The starting design was a 70-residue minibinder against the protein component of ribonuclease P from Mycobacteriales.

Target sequence: MLPEQHRLHRTSEFQNAVRRGRRTGRHDVVVHLYARDDTTSLESPIGARFGLVVSKAVGPAVTRHRVARRLRHICSSVLPVVSKDVDVVLRALPGAAVATSSDLERQVVSSLRRLGALPAMNSSPPVPSESNAASARSVTG

Starting design: NDEAEYEGDYAMLKLRGVTKKFLLRLEKLENENGIDYEFIDEDDEYGIFLIRMSRKDAEKVIELAKKYLQ

Predicted starting complex, target first:
């Protein structure tokens, strides 16, 4: 269960993360990450906050509910290890309707790591530092 | 204790006691009236959903919820 302090619920918070944050997409999910403030030395670190966007692109209402529940569980599982002071929005893509929970989790974790929101962990080396950089950097000129 | 919050052209509705039957009615309303909404949060322990939609569409969803969610 994700505590209230770790949930986004204002439209302005969602818009801020989507418009000012960085993003990375995977097959079934887009992750937006906004570093609320490098100056978060304000007072008590709140930790990460998570919001979901599960629209009709995912399917009927029952399917949207199932996907939202899975994504919320993933948020709860990464909360202990994700950077403090970030707002994270998970947007479900149509494939989320049929993706397994482990596929969604792997995609979210991979996305958070690429966005720099996961600290270095002894069991999870950074993955997107090689082939993605080469292929994403195709020549424009 | 407010079931709807409004922010500009958007409404965010907190729905309690949501059932599969209600979700099917919401889907019918969506198809017949062209409303569009997103799930933005849920709390499985209390059967609570937070959904976001246009302010214009919110009245129809609120009326459905009053009728079928009590």
């Amino acid at each position: 269960m994700l505590p209230e302090q770790h949930r986004l619920h204002r439209t302005s918070e969602f818009q801020n993360a989507v418009r000012r944050g960085r993003r990375t997409g995977r097959h079934d999910v887009v992750v937006h990450l906004y570093a609320r403030d490098d100056t978060t030395s304000l007072e008590s670190p709140i930790g990460a906050r998570f919001g979901l966007v599960v629209s009709k692109a995912v399917g009927p209402a029952v399917t949207r509910h199932r996907v939202a529940r899975r994504l919320r569980h993933i948020c709860s599982s990464v909360l202990p290890v994700v950077s403090k002071d970030v707002d994270v929005v998970l947007r479900a893509l149509p494939g989320a309707a049929v993706a397994t929970s482990s596929d969604l989790e792997r995609q979210v974790v991979s996305s958070l790591r690429r966005l720099g929101a996961l600290p270095a962990m002894n069991s999870s080396p950074p993955v997107p530092s090689e082939s993605n950089a080469a292929s994403a950097r195709s020549v424009t000129g | 204790n407010d079931e709807a919050e409004y922010e500009g052209d958007y409404a965010m509705l907190k729905l309690r006691g949501v059932t599969k039957k209600f979700l099917l009615r919401l889907e019918k309303l969506e198809n017949e009236n062209g409303i569009d909404y997103e799930f933005i949060d849920e709390d499985d322990e209390y059967g609570i959903f937070l959904i976001r939609m246009s302010r214009k569409d919110a009245e129809k969803v609120i009326e459905l919820a009053k009728k079928y969610l009590q």

All structures and changes in binding came from computational prediction, not laboratory measurement.

The binder's third strand paired with a target strand through backbone hydrogen bonds, from binder F39 and I40 to target V54 and L52. Around this pairing, binder E5, E30, D41 and D44 formed salt bridges with target R10, R64, R7 and R69, respectively. The binder's first helix lay against target P60, A61, V62 and H65.

## Design 1: E7M

E7M, in the binder's first strand, reduced predicted binding. The glutamate had rested against target T11 and hydrogen-bonded to the backbone of target T11 and S12. Methionine is poorly suited to such bonds, a likely cause, although the variant could not be placed reliably.

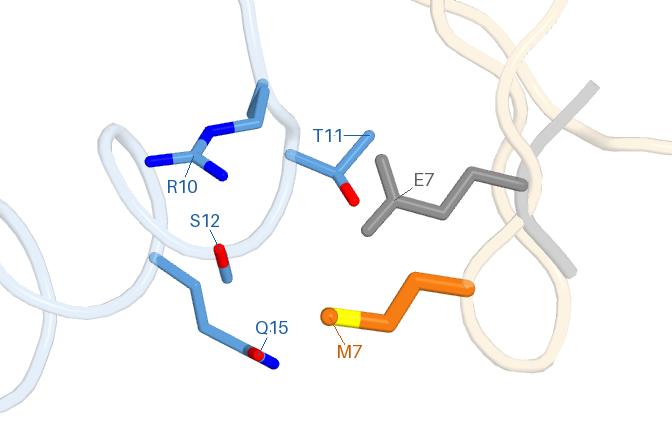
Binder mutation E7M, with the old side chain in gray, the new one in orange and target R10, T11, S12 and Q15 in blue. Each close-up shows one of several predicted models, with close polar atoms joined by dashes; only those that persist from model to model count as bonds in the text.

## Design 2: E7K

Reversing the same charge with E7K also reduced predicted binding, leaving the complex uncertain. Lysine cannot accept hydrogen bonds from backbone amides, and its charge probably suited the start of the target helix poorly.

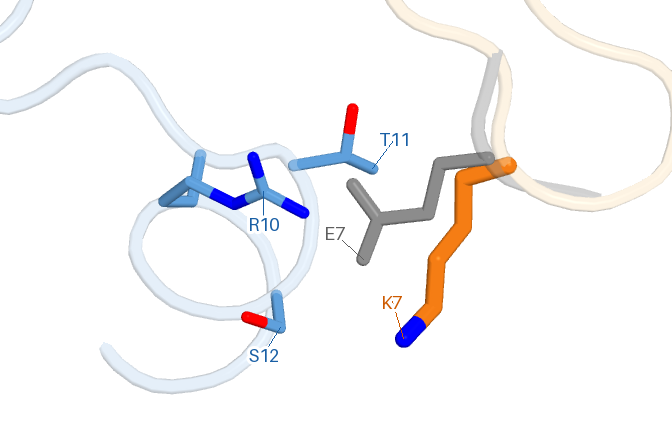
E7K overlaid on the earlier pose, with target R10, T11 and S12.

## Design 3: D41V

Predicted binding was reduced by D41V, in the binder's third strand. The aspartate had lain against target R7 in a salt bridge, which valine cannot form. No dependable arrangement emerged to show any new contacts.

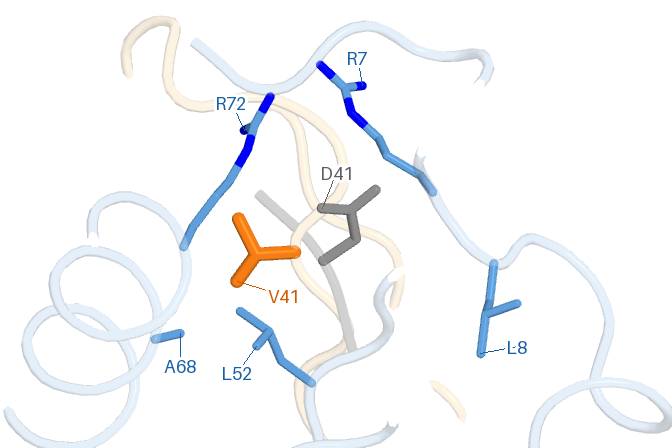
D41V with target R7, L8, L52, A68 and R72.

## Design 4: D41N

The more conservative D41N likewise reduced predicted binding, and the binder's placement was unclear. Asparagine retains aspartate's approximate shape without its charge, suggesting that attraction to target R7 mattered.

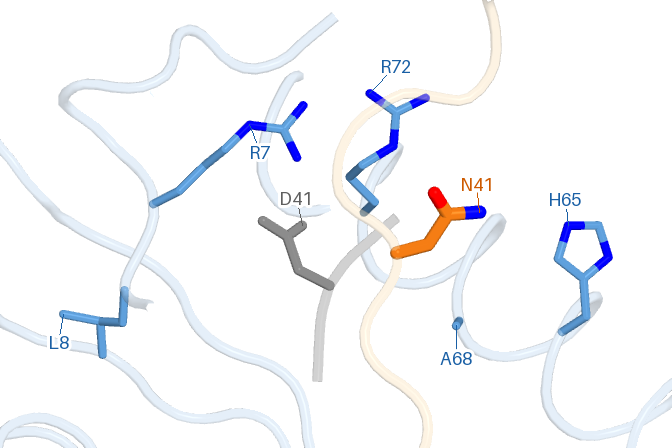
D41N overlaid on the earlier pose, with target R7, H65 and R72.

## Design 5: D41Y

With D41Y, predicted binding was again reduced. Tyrosine can stack against arginine, but no reliable complex showed it doing so with target R7. Loss of charge was the simplest explanation for all three replacements.

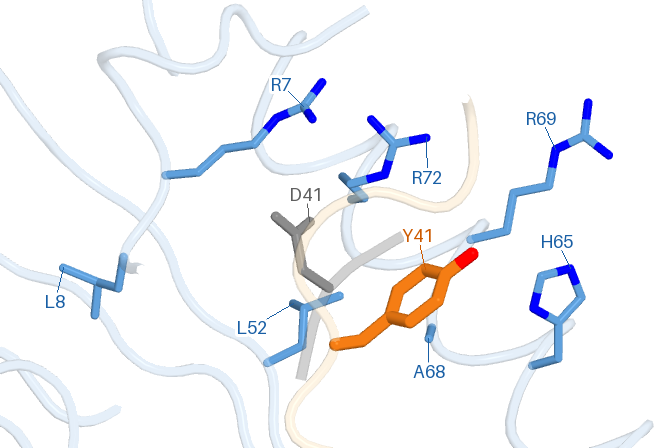
D41Y with target R7, H65, R69 and R72.

## Design 6: D43M

D43M, further along the third strand, reduced predicted binding. The aspartate had only grazed target M1 and R7, and the variant's position was uncertain, so direct contacts did not explain the result. Removing negative charge near a basic surface may have contributed.

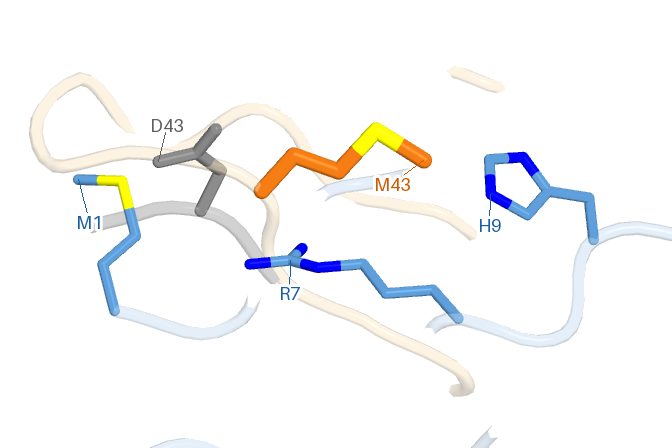
D43M with target M1, R7 and H9.

## Design 7: R52L

In the binder's fourth strand, R52L reduced predicted binding. The arginine had made only marginal contact with target T11 and Q15, and the leucine variant had no trustworthy placement, leaving the cause unresolved.

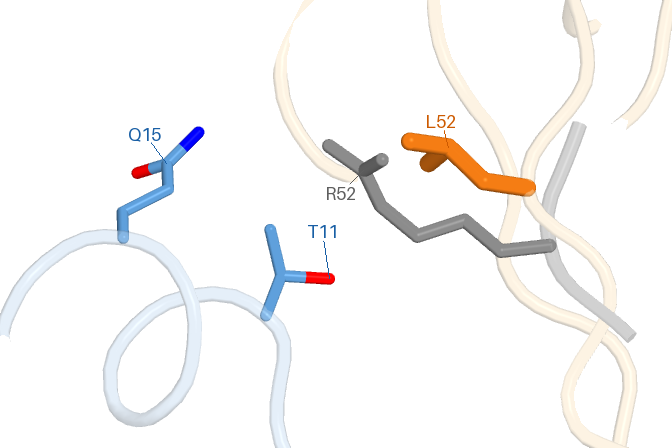
R52L with target T11 and Q15.

## Design 8: E27Y

Predicted binding was greatly reduced by E27Y, in the binder's first helix. The glutamate had sat against target P60, whereas tyrosine's contacts could not be established. Added bulk or lost charge could have been responsible. The starting sequence remained the working design.

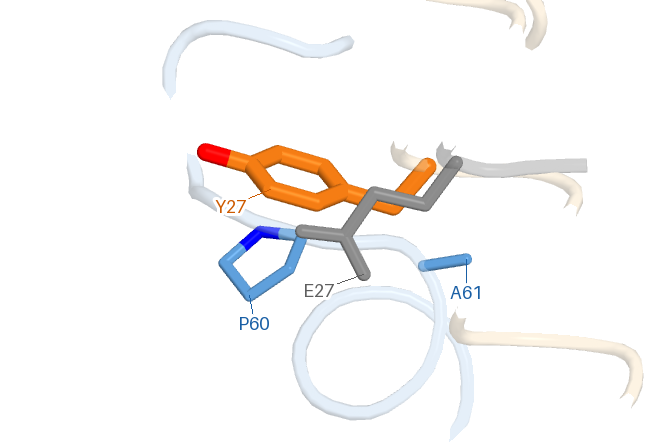
E27Y with target P60 and A61.

## Design 9: L50W

L50W, in the fourth strand, greatly improved predicted binding and entered the working design. Both side chains contacted target H9, but tryptophan's broad ring probably offered the histidine a better surface. Binder I40 and D41 also gained contact with H9, including a hydrogen bond from D41, while binder M12 lost contact with target R10 and T11.

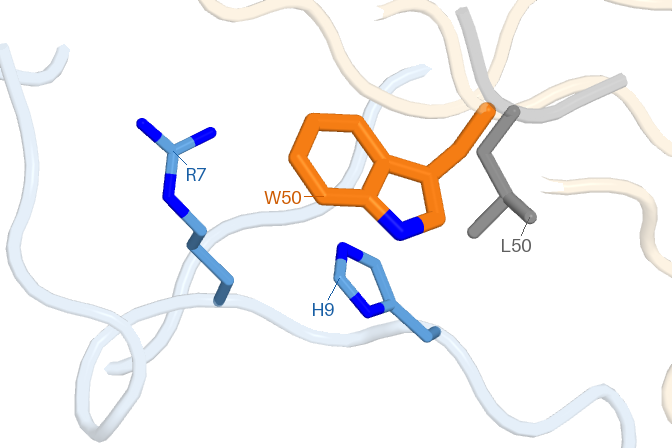
L50W with target R7 and H9.

## Design 10: E7H

Added to the new working design, E7H greatly reduced predicted binding. Histidine touched target T11, S12 and Q15 and hydrogen-bonded to Q15, but lost glutamate's bonds to the T11 and S12 backbone and the S12 side chain. Binder E5 gained bonds to T11, while other contacts disappeared, including binder Y37's backbone bond to target R64. As with methionine and lysine, the missing carboxylate was a plausible cause.

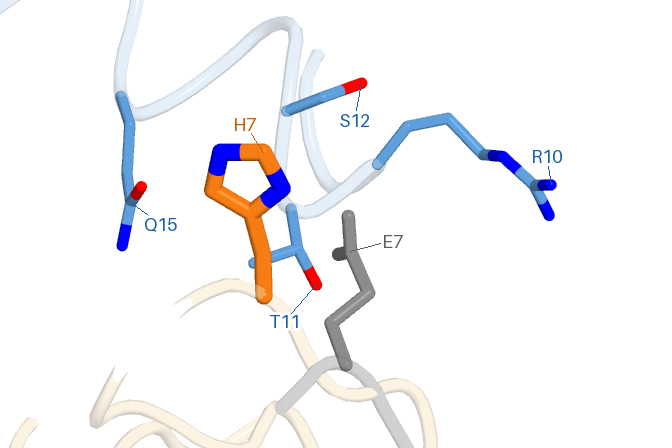
E7H with target R10, T11, S12 and Q15.

## Design 11: Y37I

Predicted binding improved with Y37I, in the loop before the third strand, and the mutation was kept alongside L50W. Isoleucine preserved the backbone hydrogen bond to target R64 but gave up tyrosine's packing against it. Among several nearby shifts, target K56 lost its packing with binder D36 but gained contact with binder E30 and a bond to the backbone of binder I35. The smaller residue may have let the loop settle more favorably.

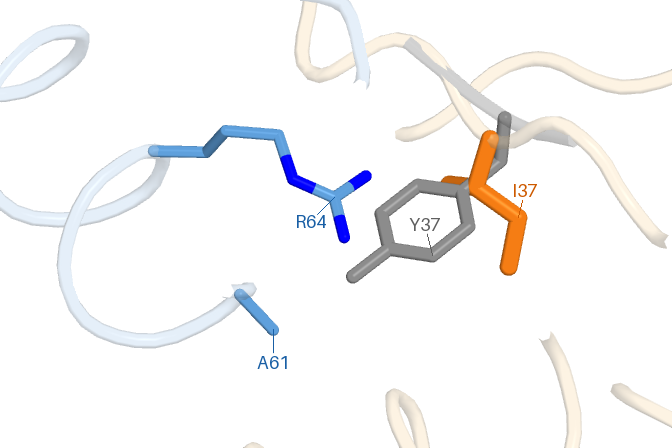
Y37I with target A61 and R64.

## Design 12: E30D

Shortening an acidic side chain in the first helix with E30D reduced predicted binding. Glutamate had touched target K56 and formed a salt bridge with target R64. Aspartate bridged to both, and binder E27 also paired with R64, but binder I35 lost its backbone bond to K56. That loss, or aspartate's lower helix propensity, may have outweighed the extra salt bridges.

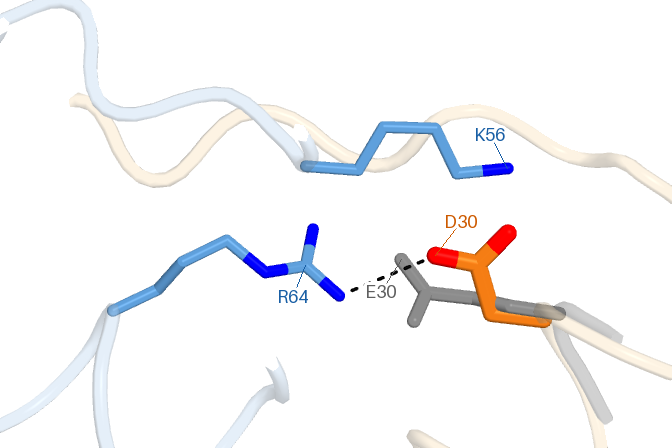
E30D with target K56 and R64.

## Design 13: F49I

F49I, in the fourth strand, improved predicted binding and joined L50W and Y37I in the working design. Phenylalanine had leaned on target H65, which isoleucine scarcely reached. Binder E38 regained contact with target S55, and binder W50 lost one with target R7. These changes did not readily explain the gain, though a β-branched residue may have suited the strand.

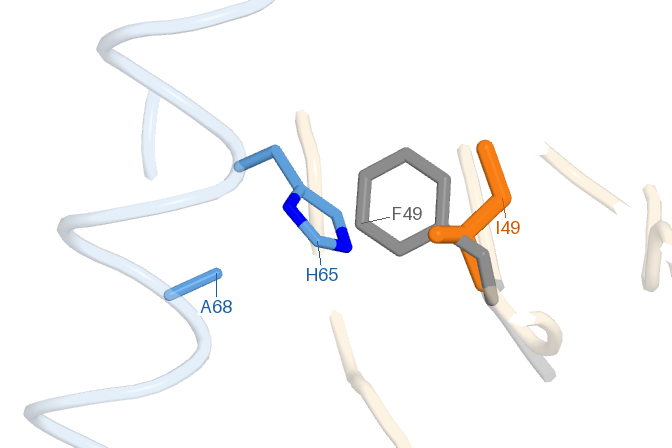
F49I with target H65 and A68.

## Design 14: R52M

R52M left predicted binding essentially unchanged and was not kept. In the working design, this binder arginine contacted target F14, whereas methionine contacted target T11, apparently an even trade.

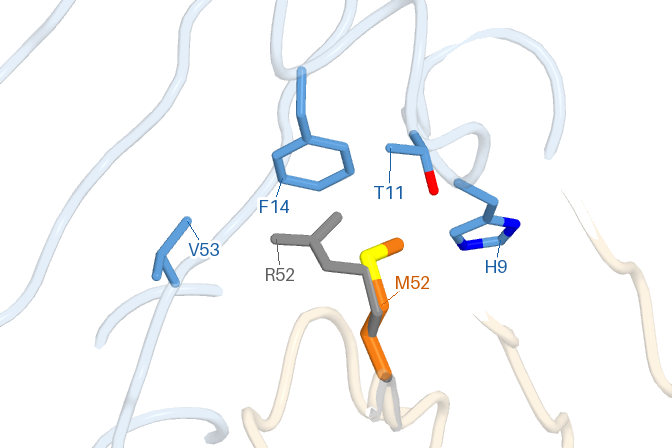
R52M with target H9, T11, F14 and V53.

## Design 15: D36L

The loop mutation D36L sharply reduced predicted binding. In the working design, the aspartate formed a salt bridge with target K56. Leucine could not supply that pairing, which may explain why no convincing complex was obtained.

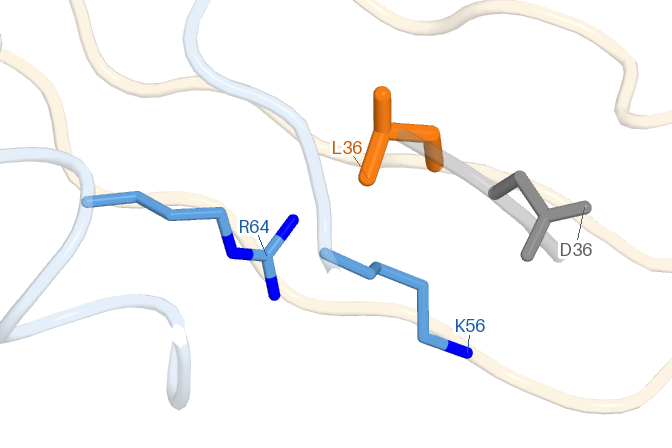
D36L overlaid on the earlier pose, with target K56 and R64.

## Design 16: I35T

Predicted binding was about the same after I35T, in the same loop, so isoleucine stayed. The hydrogen bond to target K56 persisted, as expected for one made by the backbone. New interactions of binder D44 with target R72 and H73 brought no evident benefit.

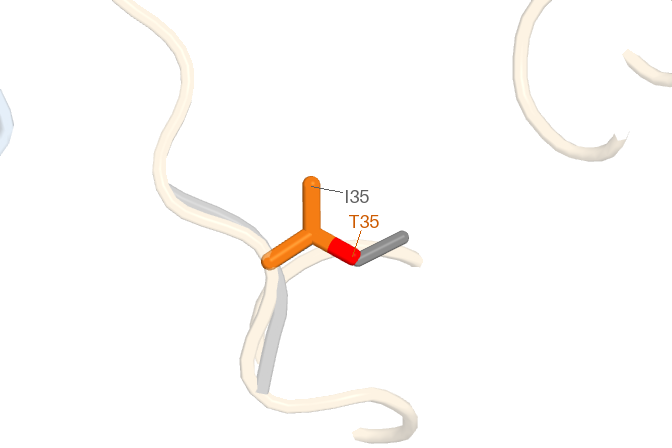
Close-up of binder mutation I35T.

## Design 17: I40A

Trimming a third-strand side chain with I40A left predicted binding effectively unchanged, and the mutation was set aside. Alanine lost the packing against target H9 and F14 but maintained the backbone pairing with target L52. New contacts from binder M12 to target H9 and binder R52 to target T11 may have compensated.

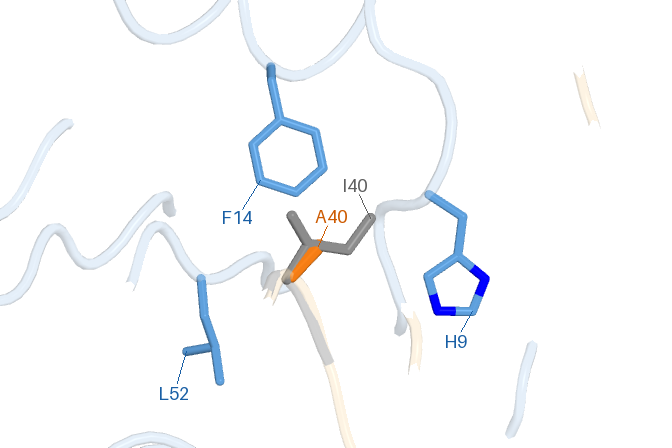
I40A with target H9, F14 and L52.

## Design 18: I49V

I49V made no appreciable difference to predicted binding and was not adopted. Both β-branched residues only brushed target H65, suggesting that isoleucine's extra carbon added little.

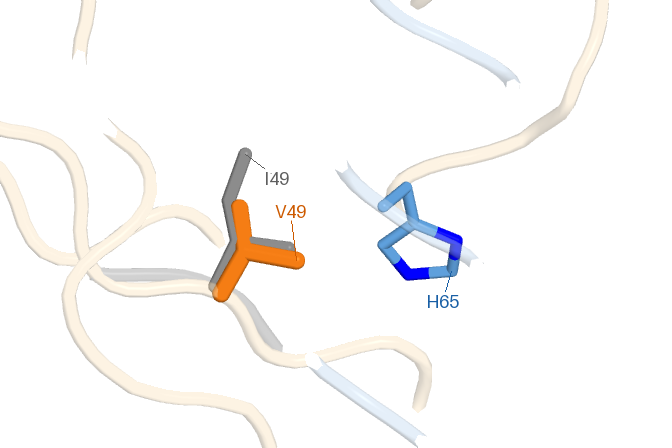
I49V with target H65.

## Design 19: E38A

With E38A, in the third strand, predicted binding was again largely unchanged, and the working design stood. Alanine contacted target S55 as glutamate had, and there had been no salt bridge to lose.

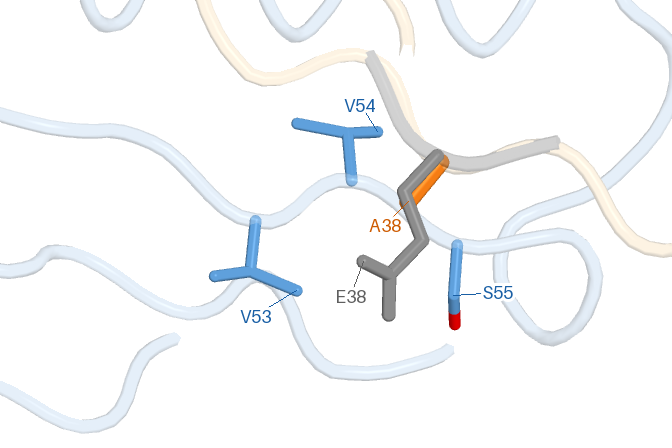
E38A with target V53, V54 and S55.

## The final design and the target's preferences

The best design combined Y37I, F49I and L50W. Its interface was modelled with confidence, and its predicted binding was greatly improved over the start.

Final design: NDEAEYEGDYAMLKLRGVTKKFLLRLEKLENENGIDIEFIDEDDEYGIIWIRMSRKDAEKVIELAKKYLQ

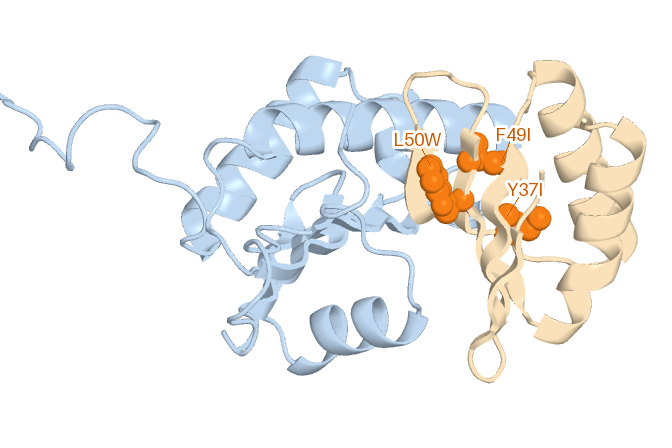
The final complex, with the target in pale blue, the binder in pale orange and side chains that differ from the start as orange spheres.

The predictions favored a binder that paired its backbone at positions 39 and 40 with target V54 and L52 and surrounded this pairing with well-placed acidic residues. These included binder E7 at target T11 and S12, D41 at target R7 and R72, D36 at target K56, and E30, in preference to aspartate, at target R64. Tryptophan was favored at binder position 50, against target H9, while isoleucine outperformed the original aromatics at 37 and 49, with valine comparable at 49.

Binder positions 35 and 40, which bonded through the backbone, tolerated smaller side chains, as did 38. Position 52 accepted methionine in the final background, although leucine reduced predicted binding in the starting one. The predictions argued most consistently against replacing the acids at binder positions 7 and 41, and single substitutions also disfavored hydrophobic or aromatic residues in place of E27, D36 and D43.